# Binder design notes: ketol-acid reductoisomerase, N-terminal Rossmann domain (*Salinispora arenicola*)

Target, the N-terminal Rossmann domain of ketol-acid reductoisomerase (NADP(+)): VEVFYDDDADLGLIQGRTVAVIGYGSQGHAHALSLRDSGVDVVIGLPAGSKSRPKAEEQGLRVRTPAEAAAEADIIMILAPDTAQRALYTESIAPHLAAGKALFFGHGFNIRYGLIQPPADVDVAMVAPKGPGHLVRRQYVDGKGVPCLVAVEQDASGNAFGLALAYAKAIGGTRAGAIRT

Starting design, a 92-residue minibinder: VDEKLVEYVKNEVKKDDKFYELVKEFDMPLTSFTAWVFVNDNDDFFFEFVKKVLLELGYDPGEENINEEEWLVEEVQNIIAQFVYEYLLAQQ

The two are predicted to dock like this:
């Protein structure tokens, strides 16, 4: 197995793009703030009635519905749990996938087992930190990181791995090691 | 999924009368995703059940070096979210 570090990743691949973070639990909070600190444009996807919307806005993050965030973004990171992903994908994400976009997951069950089948013209990858979200964020702020698993399920652009690795770098994962699986 | 864990968690939530009052506040179109969001939005209440499960499995939720088995914490939260979804769906 191969491990990648900061010098292996090109942060510039993601810094000119918009990332939608769908879901604002502990991982969503950690990803959003660390991505922003790394110079990535971030939009949060949350339902209109969610009490987490003002919490994200207090941090200076812009918030849209999941469909609106997916429409705006170049990279859509779904940080909802596996059991919630299929309805979210079908109703809010799939209509907004198009060539040139990427669909990322923090947990690969639905993609790995074919329960979500994105169009062939988008990149699909998993970037999964191996720690709780609060640790991911705290380590990033301290100049450290939490190791990440990175897997490419579909490479439409020819560089899905490079993009996923840039994402891992933007959340601090390549400081500790990104493991390609 | 451990069926005994699922049953334990569901039973603990069902026993708490505050659950039934809290879910009346649900104000989103019902899907498995919005139910999960609702559980996160009301973490003050729902995390008590996560703590109960950790204690049942031998973890001390107050310990500074508690095991960071991220999947277990998330699994219990997901069980609760699924139960909330099923409960609210049955109310329609």
């Amino acid at each position: 197995v191969e491990v990648f570090y900061d010098d292996d990743a090109d942060l510039g691949l993601i810094q000119g793009r918009t990332v939608a973070v769908i879901g604002y639990g502990s991982q969503g909070h950690a990803h959003a703030l660390s991505l922003r600190d790394s110079g990535v444009d971030v939009v949060i996807g949350l339902p209109a009635g969610s009490k987490s919307r003002p919490k994200a806005e207090e941090q200076g993050l812009r918030v849209r519905t999941p469909a609106e965030a997916a429409a705006e973004a170049d990279i859509i990171m779904i940080l909802a749990p596996d059991t919630a992903q299929r309805a979210l994908y079908t109703e809010s994400i799939a209509p907004h996938l198009a060539a040139g976009k990427a669909l990322f997951f923090g947990h690969g069950f639905n993609i790995r087992y074919g329960l979500i089948q994105p169009p062939a013209d988008v990149d699909v990858a998993m970037v999964a930190p191996k720690g709780p979200g609060h640790l991911v964020r705290r380590q990033y702020v301290d100049g450290k990181g939490v190791p990440c698993l990175v897997a490419v399920e579909q490479d439409a652009s020819g560089n899905a791995f490079g993009l996923a690795l840039a994402y891992a770098k933007a959340i601090g994962g390549t400081r500790a090691g990104a493991i390609r699986t | 999924v451990d069926e005994k864990l699922v049953e334990y968690v569901k039973n603990e939530v069902k026993k708490d009368d505050k659950f039934y009052e809290l879910v009346k506040e649900f104000d989103m179109p019902l899907t498995s995703f919005t139910a999960w969001v609702f559980v996160n939005d009301n973490d003050d209440f729902f995390f008590e059940f996560v703590k109960k499960v950790l204690l049942e499995l031998g973890y001390d939720p107050g310990e500074e070096n508690i095991n960071e088995e991220e999947w277990l914490v998330e699994e219990v939260q997901n069980i609760i979210a699924q139960f909330v979804y099923e409960y609210l769906l049955a109310q329609q």

Both the structures and the effects on binding described here were computed by a prediction model; they are plausible estimates, and none was measured.

## The start of helix 5, near Arg138

The first design combined four substitutions: Y59I in a loop, and I66K, N67D and E75K on helix 5. The Y59I/I66K/N67D/E75K variant showed better predicted binding than the starting design, so all four substitutions were carried into the baseline. In the starting model, none of the four original side chains held a lasting contact with the target. Afterwards only Asp67 came near it, lightly touching the target's Pro132, Leu135 and Arg138. An acidic side chain near a basic arginine is a sensible pairing, which may have helped. Ile59, Lys66 and Lys75 still made no lasting contact, and with four changes made together the gain cannot be assigned to any one of them. Elsewhere, the binder's Asn40 gained a hydrogen bond to the backbone of the target's Tyr24.

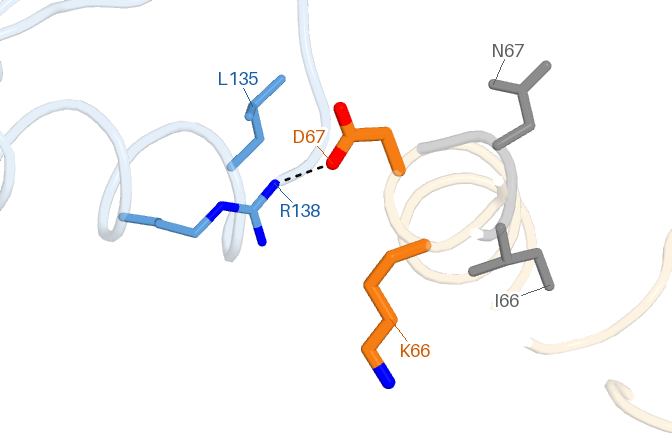
Close-up of N67D and I66K near the target's Leu135 and Arg138, with the old side chains in gray, the new ones in orange and the target's residues in blue. Here and below, any dashes link polar atoms that lie close in one sampled model; the text follows the consensus of the predictions, so the two can differ.

## Helix 3, beside Gly25 and the Ser50–Ser52 stretch

The next design changed one residue near the end of helix 3, N40H. The N40H variant's predicted affinity probably sank below the baseline, and Asn40 was kept. Asn40 had been hydrogen-bonded to the backbone of the target's Tyr24. His40 lost that bond and rested against the target's Gly25 instead. The lost polar contact is a likely reason for the decline, since contact with a glycine offers little in exchange.

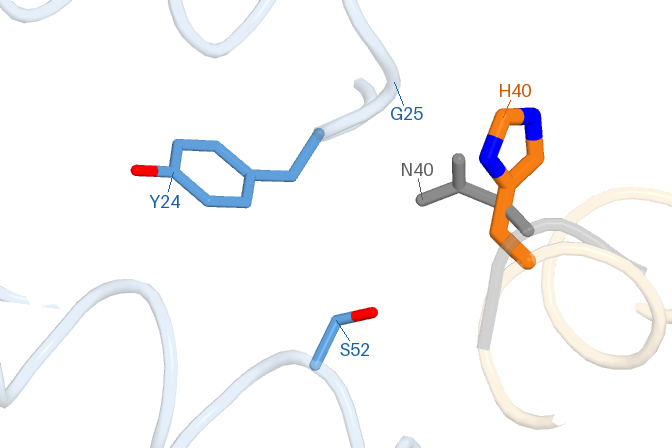
Close-up of N40H, with the target's Tyr24, Gly25 and Ser52.

One residue further along the same helix, D41V was tried together with Q82E, which lies far along helix 5. The D41V/Q82E variant's predicted grip on the target was far looser than before, and neither substitution was kept. In the baseline, Asp41 made hydrogen bonds to the target's Ser50 and Ser52 and to the backbone of Lys51 and Ser52, while Gln82 only grazed Thr83. The model could not place the variant reliably, so there were no new contacts to compare. Valine can neither form those side-chain hydrogen bonds nor offer a negative charge near Lys51, which probably accounts for much of the loss, though Q82E was not tested separately.

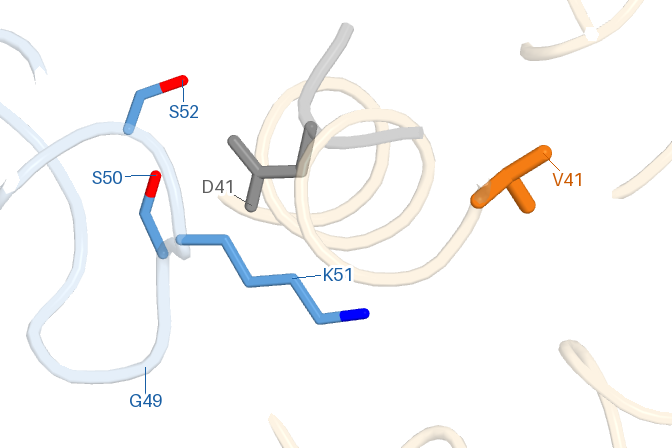
Close-up of D41V, with the target's Gly49, Ser50, Lys51 and Ser52.

## Along helix 5, from residue 69 to the C-terminal end

The next design made a single substitution on helix 5, E69F. On the matter of E69F, predicted binding improved, and Phe69 joined the baseline. Neither Glu69 nor Phe69 held a lasting contact with the target, so any benefit was indirect. Several neighboring contacts shifted: Trp36 reached the target's Leu79, Trp71 reached Lys130, and Asn40 exchanged its bond to the Tyr24 backbone for contact with Gly25. Val37 lost its contact with Ser50. These shifts accompanied the improvement but do not establish its cause.

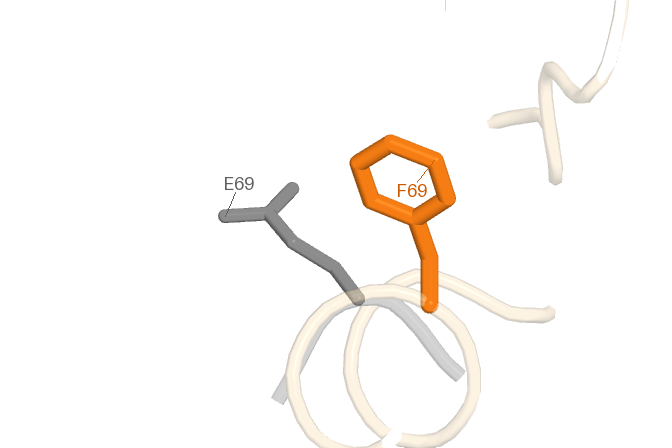
Close-up of E69F, with no target residue close enough to be drawn.

Near the end of the same helix, L88K was tried alone. The L88K variant's predicted binding to the target paralleled the baseline, and Leu88 was retained. Neither leucine nor lysine touched the target here, which fits the lack of change.

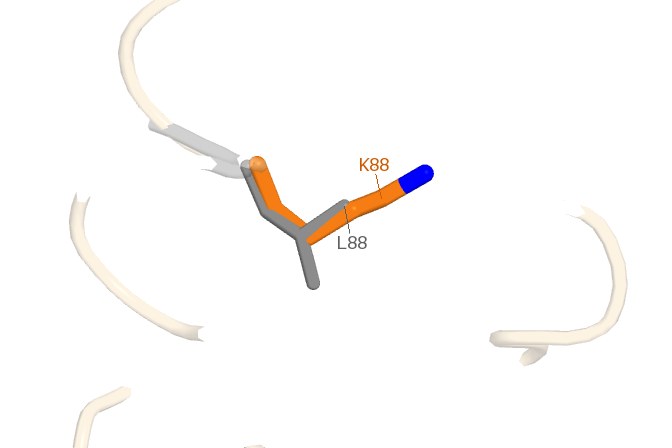
Close-up of L88K, with no target residue close enough to be drawn.

The next design paired E74F with Q82L, both on helix 5. The E74F/Q82L variant showed essentially unchanged predicted binding, and the baseline stayed as it was. Glu74 had been hydrogen-bonded to the target's Ser26 and to the backbone of Gly133, and had also rested against Pro132. Phe74 kept only a contact with Ser26. Leu82 settled against Thr83, which Gln82 had merely brushed. Nonpolar contact from the larger ring or from Leu82 may have offset the lost hydrogen bonds, but the pair does not show which mattered.

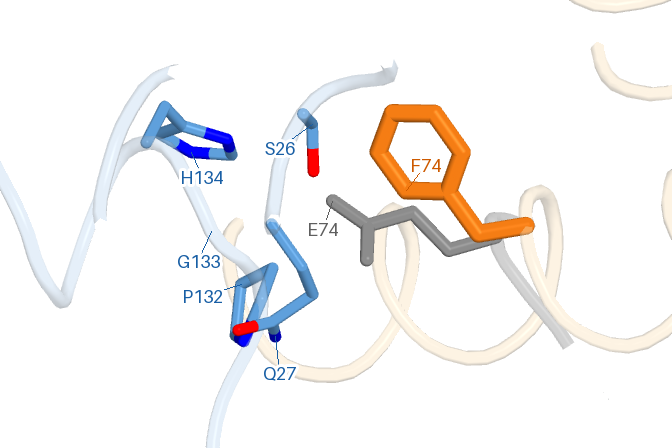
Close-up of E74F, with the target's Ser26, Gln27, Pro132, Gly133 and His134.

## Around Lys51 and Pro81

The next design introduced two acids: N42D in the loop after helix 3 and N78D on helix 5. The N42D/N78D variant's predicted affinity probably fell below the baseline, and both asparagines stayed. Asn42 had lightly touched the target's Lys51, and Asp42 no longer did so steadily. Asp78 kept the contact with Pro81 that Asn78 had made. A charged group is less at ease than a neutral one against nonpolar proline, which may have contributed, but the contacts give no firm explanation.

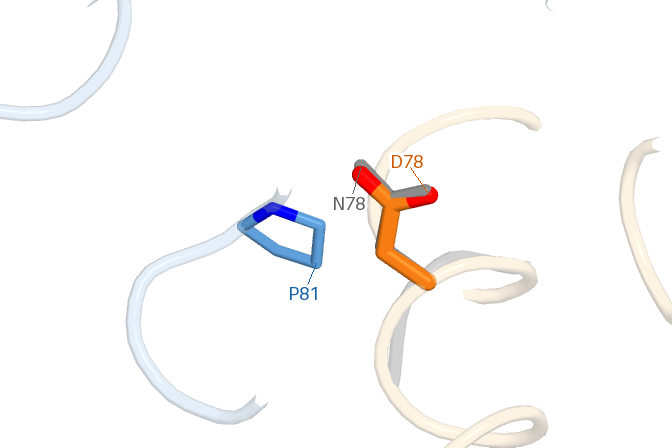
Close-up of N78D, with the target's Pro81.

Four substitutions followed together: W36F and N40V on helix 3, and D67N and E70Q on helix 5. The W36F/N40V/D67N/E70Q variant's predicted grip was looser than before, and none of the four was adopted. Trp36 had covered the target's Gly23, Leu79, Ala80 and Pro81, whereas Phe36 reached only Ala80 and Pro81. Val40 still touched Gly25. Asn67 kept contact with Leu135 but lost the salt bridge that Asp67 had formed with Arg138, while Gln70 added Pro132 to the existing contact with His134. The smaller ring at 36 and the missing charge at 67 are both plausible causes, but they were not separated.

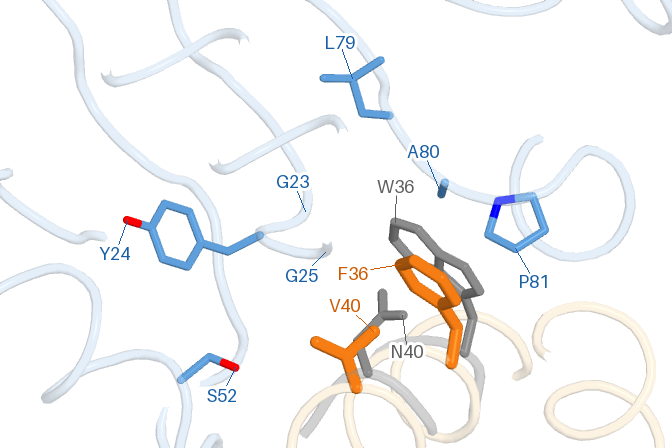
Close-up of W36F and N40V, with the target's Gly23, Tyr24, Gly25, Ser52, Leu79, Ala80 and Pro81.

## Asp41 and the Ser50–Ser52 stretch

The next design tested D41N alone. On the matter of D41N, predicted binding suffered, and Asp41 was kept. Aspartate had bonded to the side chains of the target's Ser50 and Ser52 and to the backbone of Lys51 and Ser52. Asn41 retained only contact with Lys51. Asparagine is close to aspartate in size but lacks its negative charge, so the lost charge beside a lysine is a likely contributor, along with the lost hydrogen bonds.

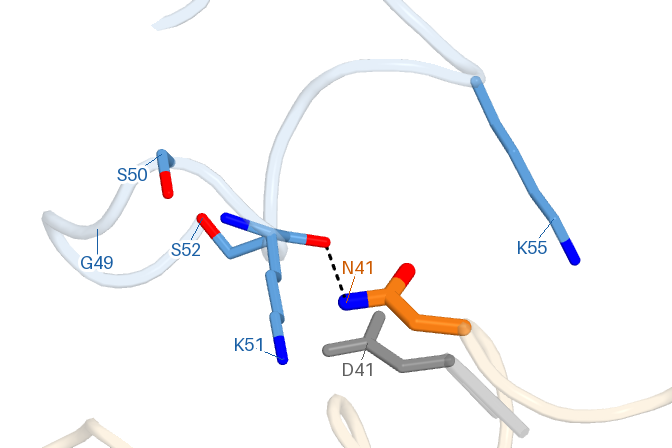
Close-up of D41N, with the target's Gly49, Ser50, Lys51, Ser52 and Lys55.

D41N was then combined with E74T on helix 5. The D41N/E74T variant's predicted binding to the target underperformed the baseline by a wide margin, and neither substitution was kept. Asn41 this time held a hydrogen bond to the backbone of Ser52 and touched Lys51 and Ser52. Thr74, however, had no lasting contact, whereas Glu74 had bonded to Ser26 and to the backbone of Gly133. The shorter, uncharged threonine probably added to the damage already predicted for D41N alone.

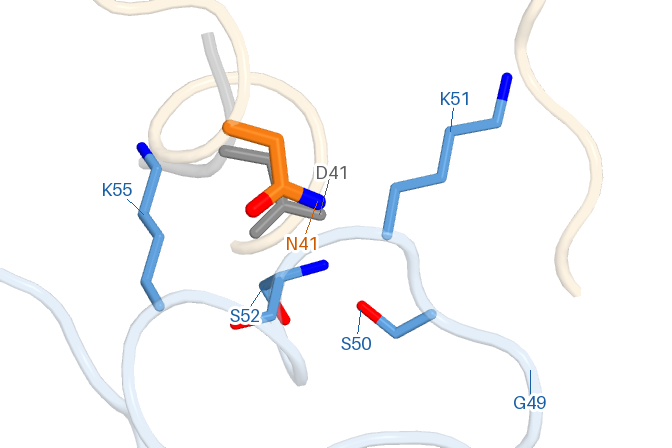
Close-up of D41N in the design that also carried E74T, with the target's Gly49, Ser50, Lys51, Ser52 and Lys55.

## Helix 1 and the loop after it

The next design paired K10Y on helix 1 with D16S in the following loop. The K10Y/D16S variant showed better predicted binding, and both substitutions entered the baseline. Neither position touched the target before or after, so direct contacts do not explain the gain. An effect on the binder's own fold is possible, but the contacts cannot confirm it.

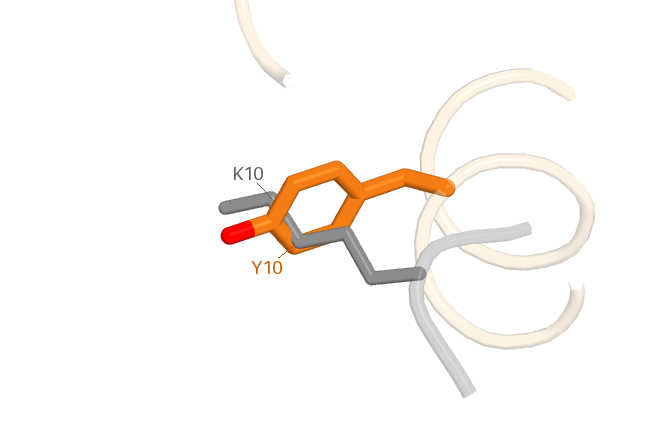
Close-up of K10Y, with no target residue close enough to be drawn.

## Helix 5 against Gly131, Pro132 and Arg138

The next design combined F47L on helix 4 with W71T on helix 5. The F47L/W71T variant's predicted affinity probably dropped below the baseline, and both aromatic residues were retained. Trp71 had lain against the target's Gly131 and Pro132, which Thr71 only grazed. Phe47's slight touch on His134 also disappeared with leucine. The loss of a large aromatic surface at 71 is the likelier reason, though the two changes were made together.

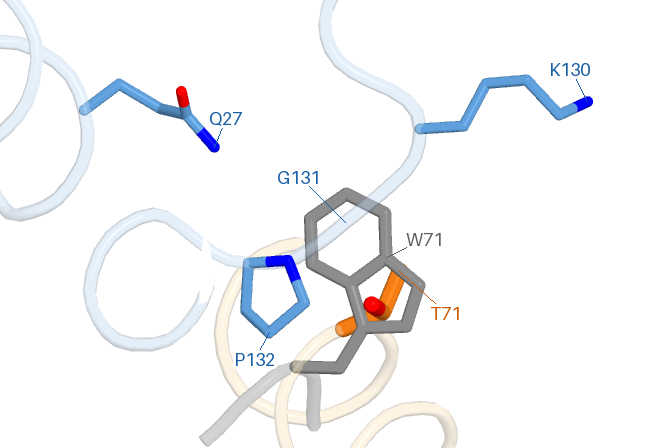
Close-up of W71T, with the target's Gln27, Lys130, Gly131 and Pro132.

Two glutamates on the same helix were then neutralized, E70Q and E74S. The E70Q/E74S variant's predicted grip on the target was far looser than before, and both glutamates stayed. Glu70 had formed a salt bridge with the target's Arg138. Gln70 kept the contacts with Pro132 and His134 but not that bridge. Glu74 had bonded to Ser26, Gln27 and the backbone of Gly133, while Ser74 held nothing steadily. Losing a charge pair at one position and reach at the other probably explains the large decline, with the shares unknown.

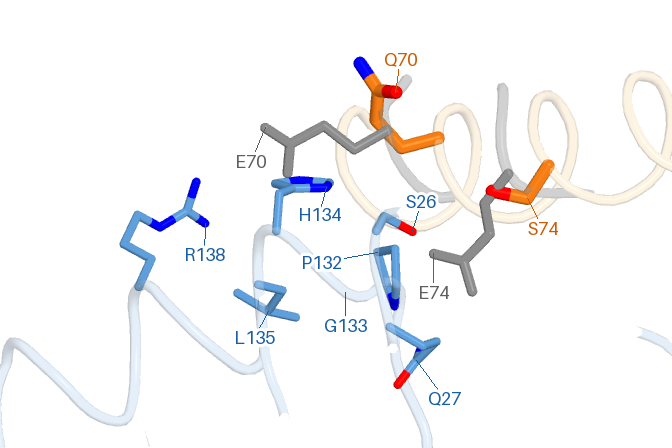
Close-up of E70Q and E74S, with the target's Ser26, Gln27, Pro132, Gly133, His134, Leu135 and Arg138.

## Contacts spread across both helices

Four substitutions came next: M28I in the loop before helix 3, D41N on helix 3, and K66L and D67E on helix 5. On the matter of M28I/D41N/K66L/D67E, predicted binding suffered badly, and the baseline was unchanged. Met28 had rested on the target's Pro47 and Gly49, Asp41 had held the Ser50–Ser52 stretch, and Asp67 had paired with Arg138. Lys66 had lain against that same arginine despite their like charges. The model found no dependable placement for the variant, so its new contacts are unknown. D41N had already looked harmful alone and probably contributed; the other three cannot be judged from this result.

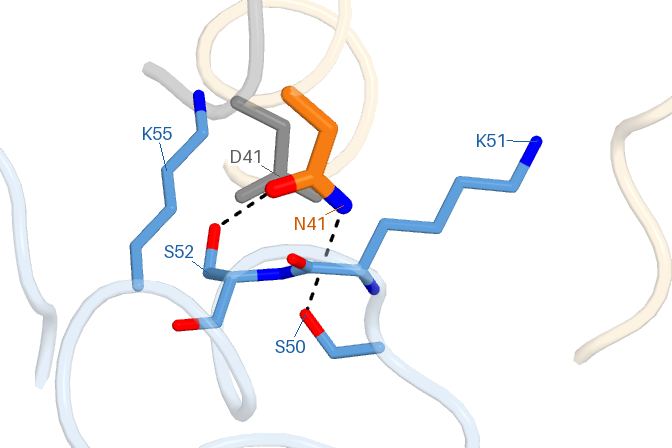
Close-up of D41N in the design that also carried M28I, K66L and D67E, with the target's Ser50, Lys51, Ser52 and Lys55.

The next design carried S32R at the start of helix 3 and W71M on helix 5. The S32R/W71M variant's predicted binding to the target underperformed the baseline, and neither was adopted. Ser32 had bonded to the backbone of the target's Thr83 and touched Ala84; Arg32 kept only the Ala84 contact. Met71 still met Gly131 and Pro132 and added Lys130, so contact there was not lost. Asp67's salt bridge with Arg138 also disappeared. The missing polar bonds may explain the decline, but the responsible substitution remains unclear.

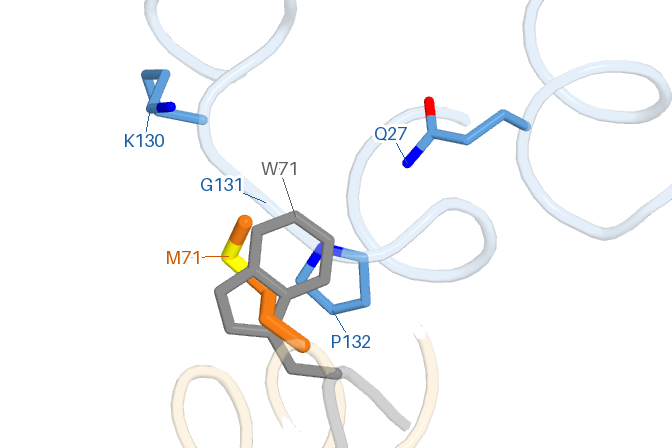
Close-up of W71M, with the target's Gln27, Lys130, Gly131 and Pro132.

Another four-part design combined M28R, F33M, N40Y and N78D. The M28R/F33M/N40Y/N78D variant showed poorer predicted binding, and all four original residues stayed. Phe33 had filled a nonpolar area formed by the target's Ile22, Pro47, Pro66 and Leu88, but Met33 touched only Leu88. Arg28 lost Met28's contact with Pro47 and merely skimmed Ala48, Gly49 and Ser50. Tyr40 and Asp78 kept their predecessors' contacts with Gly25 and Pro81. The reduced nonpolar contact at 28 and 33 is the most visible likely cause.

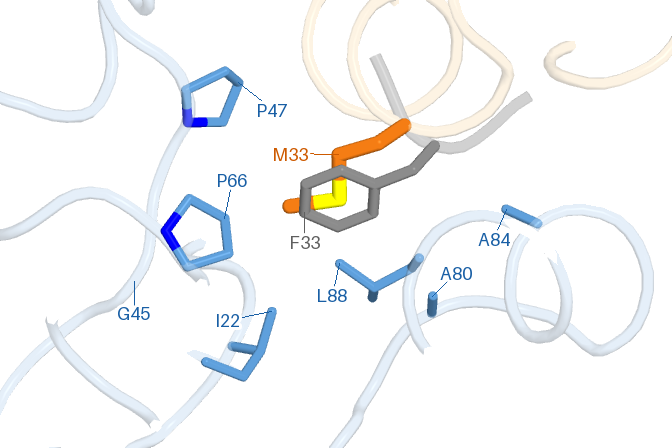
Close-up of F33M, with the target's Ile22, Gly45, Pro47, Pro66, Ala80, Ala84 and Leu88.

## Glu74 beside Ser26 and Gln27

The next design reversed the charge at one helix 5 position with E74K. The E74K variant's predicted affinity probably sank below the baseline, and Glu74 was kept. Its hydrogen bonds to the target's Ser26, Gln27 and the backbone of Gly133 were all lost, leaving Lys74 with only a faint touch on Ser26. That loss of polar contact is a reasonable explanation for the decline.

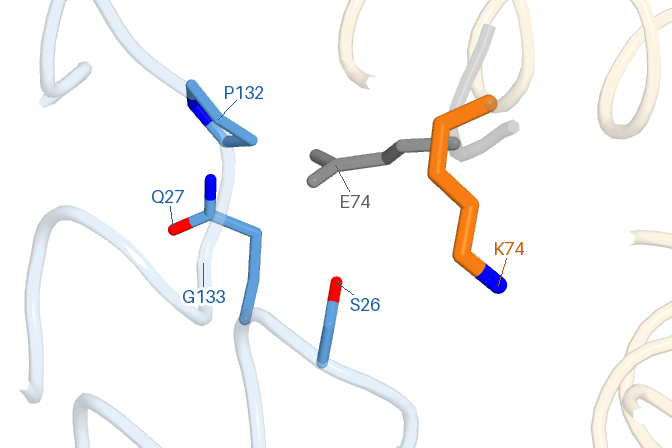
Close-up of E74K, with the target's Ser26, Gln27, Pro132 and Gly133.

## The final design

The best design overall was the baseline that included K10Y and D16S, along with the earlier Y59I, I66K, N67D, E69F and E75K. Its predicted binding was far better than that of the starting design.

Final design: VDEKLVEYVYNEVKKSDKFYELVKEFDMPLTSFTAWVFVNDNDDFFFEFVKKVLLELGIDPGEENKDEFEWLVEKVQNIIAQFVYEYLLAQQ

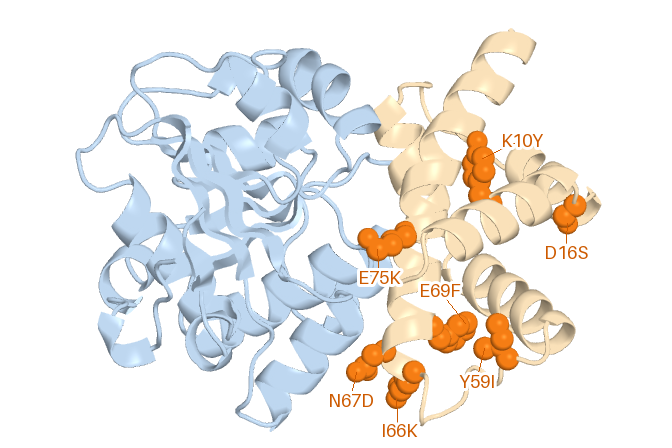
The whole final complex, with the target in pale blue, the binder in pale orange and the side chains that differ from the start as orange spheres.

## What this target wants from a binder

The predictions favor a binder that presents two helices. On helix 3, Asp41 is the clearest requirement: a short acidic side chain suits the target's Ser50–Ser52 stretch, and every replacement tried there was predicted to weaken binding, including asparagine alone. Nearby, Phe33 and Trp36 supply broad aromatic contact to nonpolar residues, and Met28 adds a smaller nonpolar contact. Their smaller or charged replacements accompanied losses, but always alongside other changes. Ser32 and Asn40 appear best left small and polar, with the evidence for Asn40 firmer because N40H was tested alone.

On helix 5, Glu74 is favored beside Ser26, Gln27 and Gly133. Lysine weakened predicted binding there on its own, and threonine and serine appeared in much weaker combinations. Phenylalanine held level when paired with Q82L, so an acid is not the only possibility. Acids at 67 and 70 suit the target's Arg138, and Trp71 suits Gly131 and Pro132, though none of these three was isolated. Asn78 seems a safer neighbor for Pro81 than aspartate, again only from combined changes.

The predictions advise against removing the charge at 41, reversing it at 74, or trimming the large nonpolar side chains without replacing their contacts. They also favor looking beyond the interface: E69F alone, and K10Y with D16S, improved predicted binding without touching the target, for reasons the contacts leave open.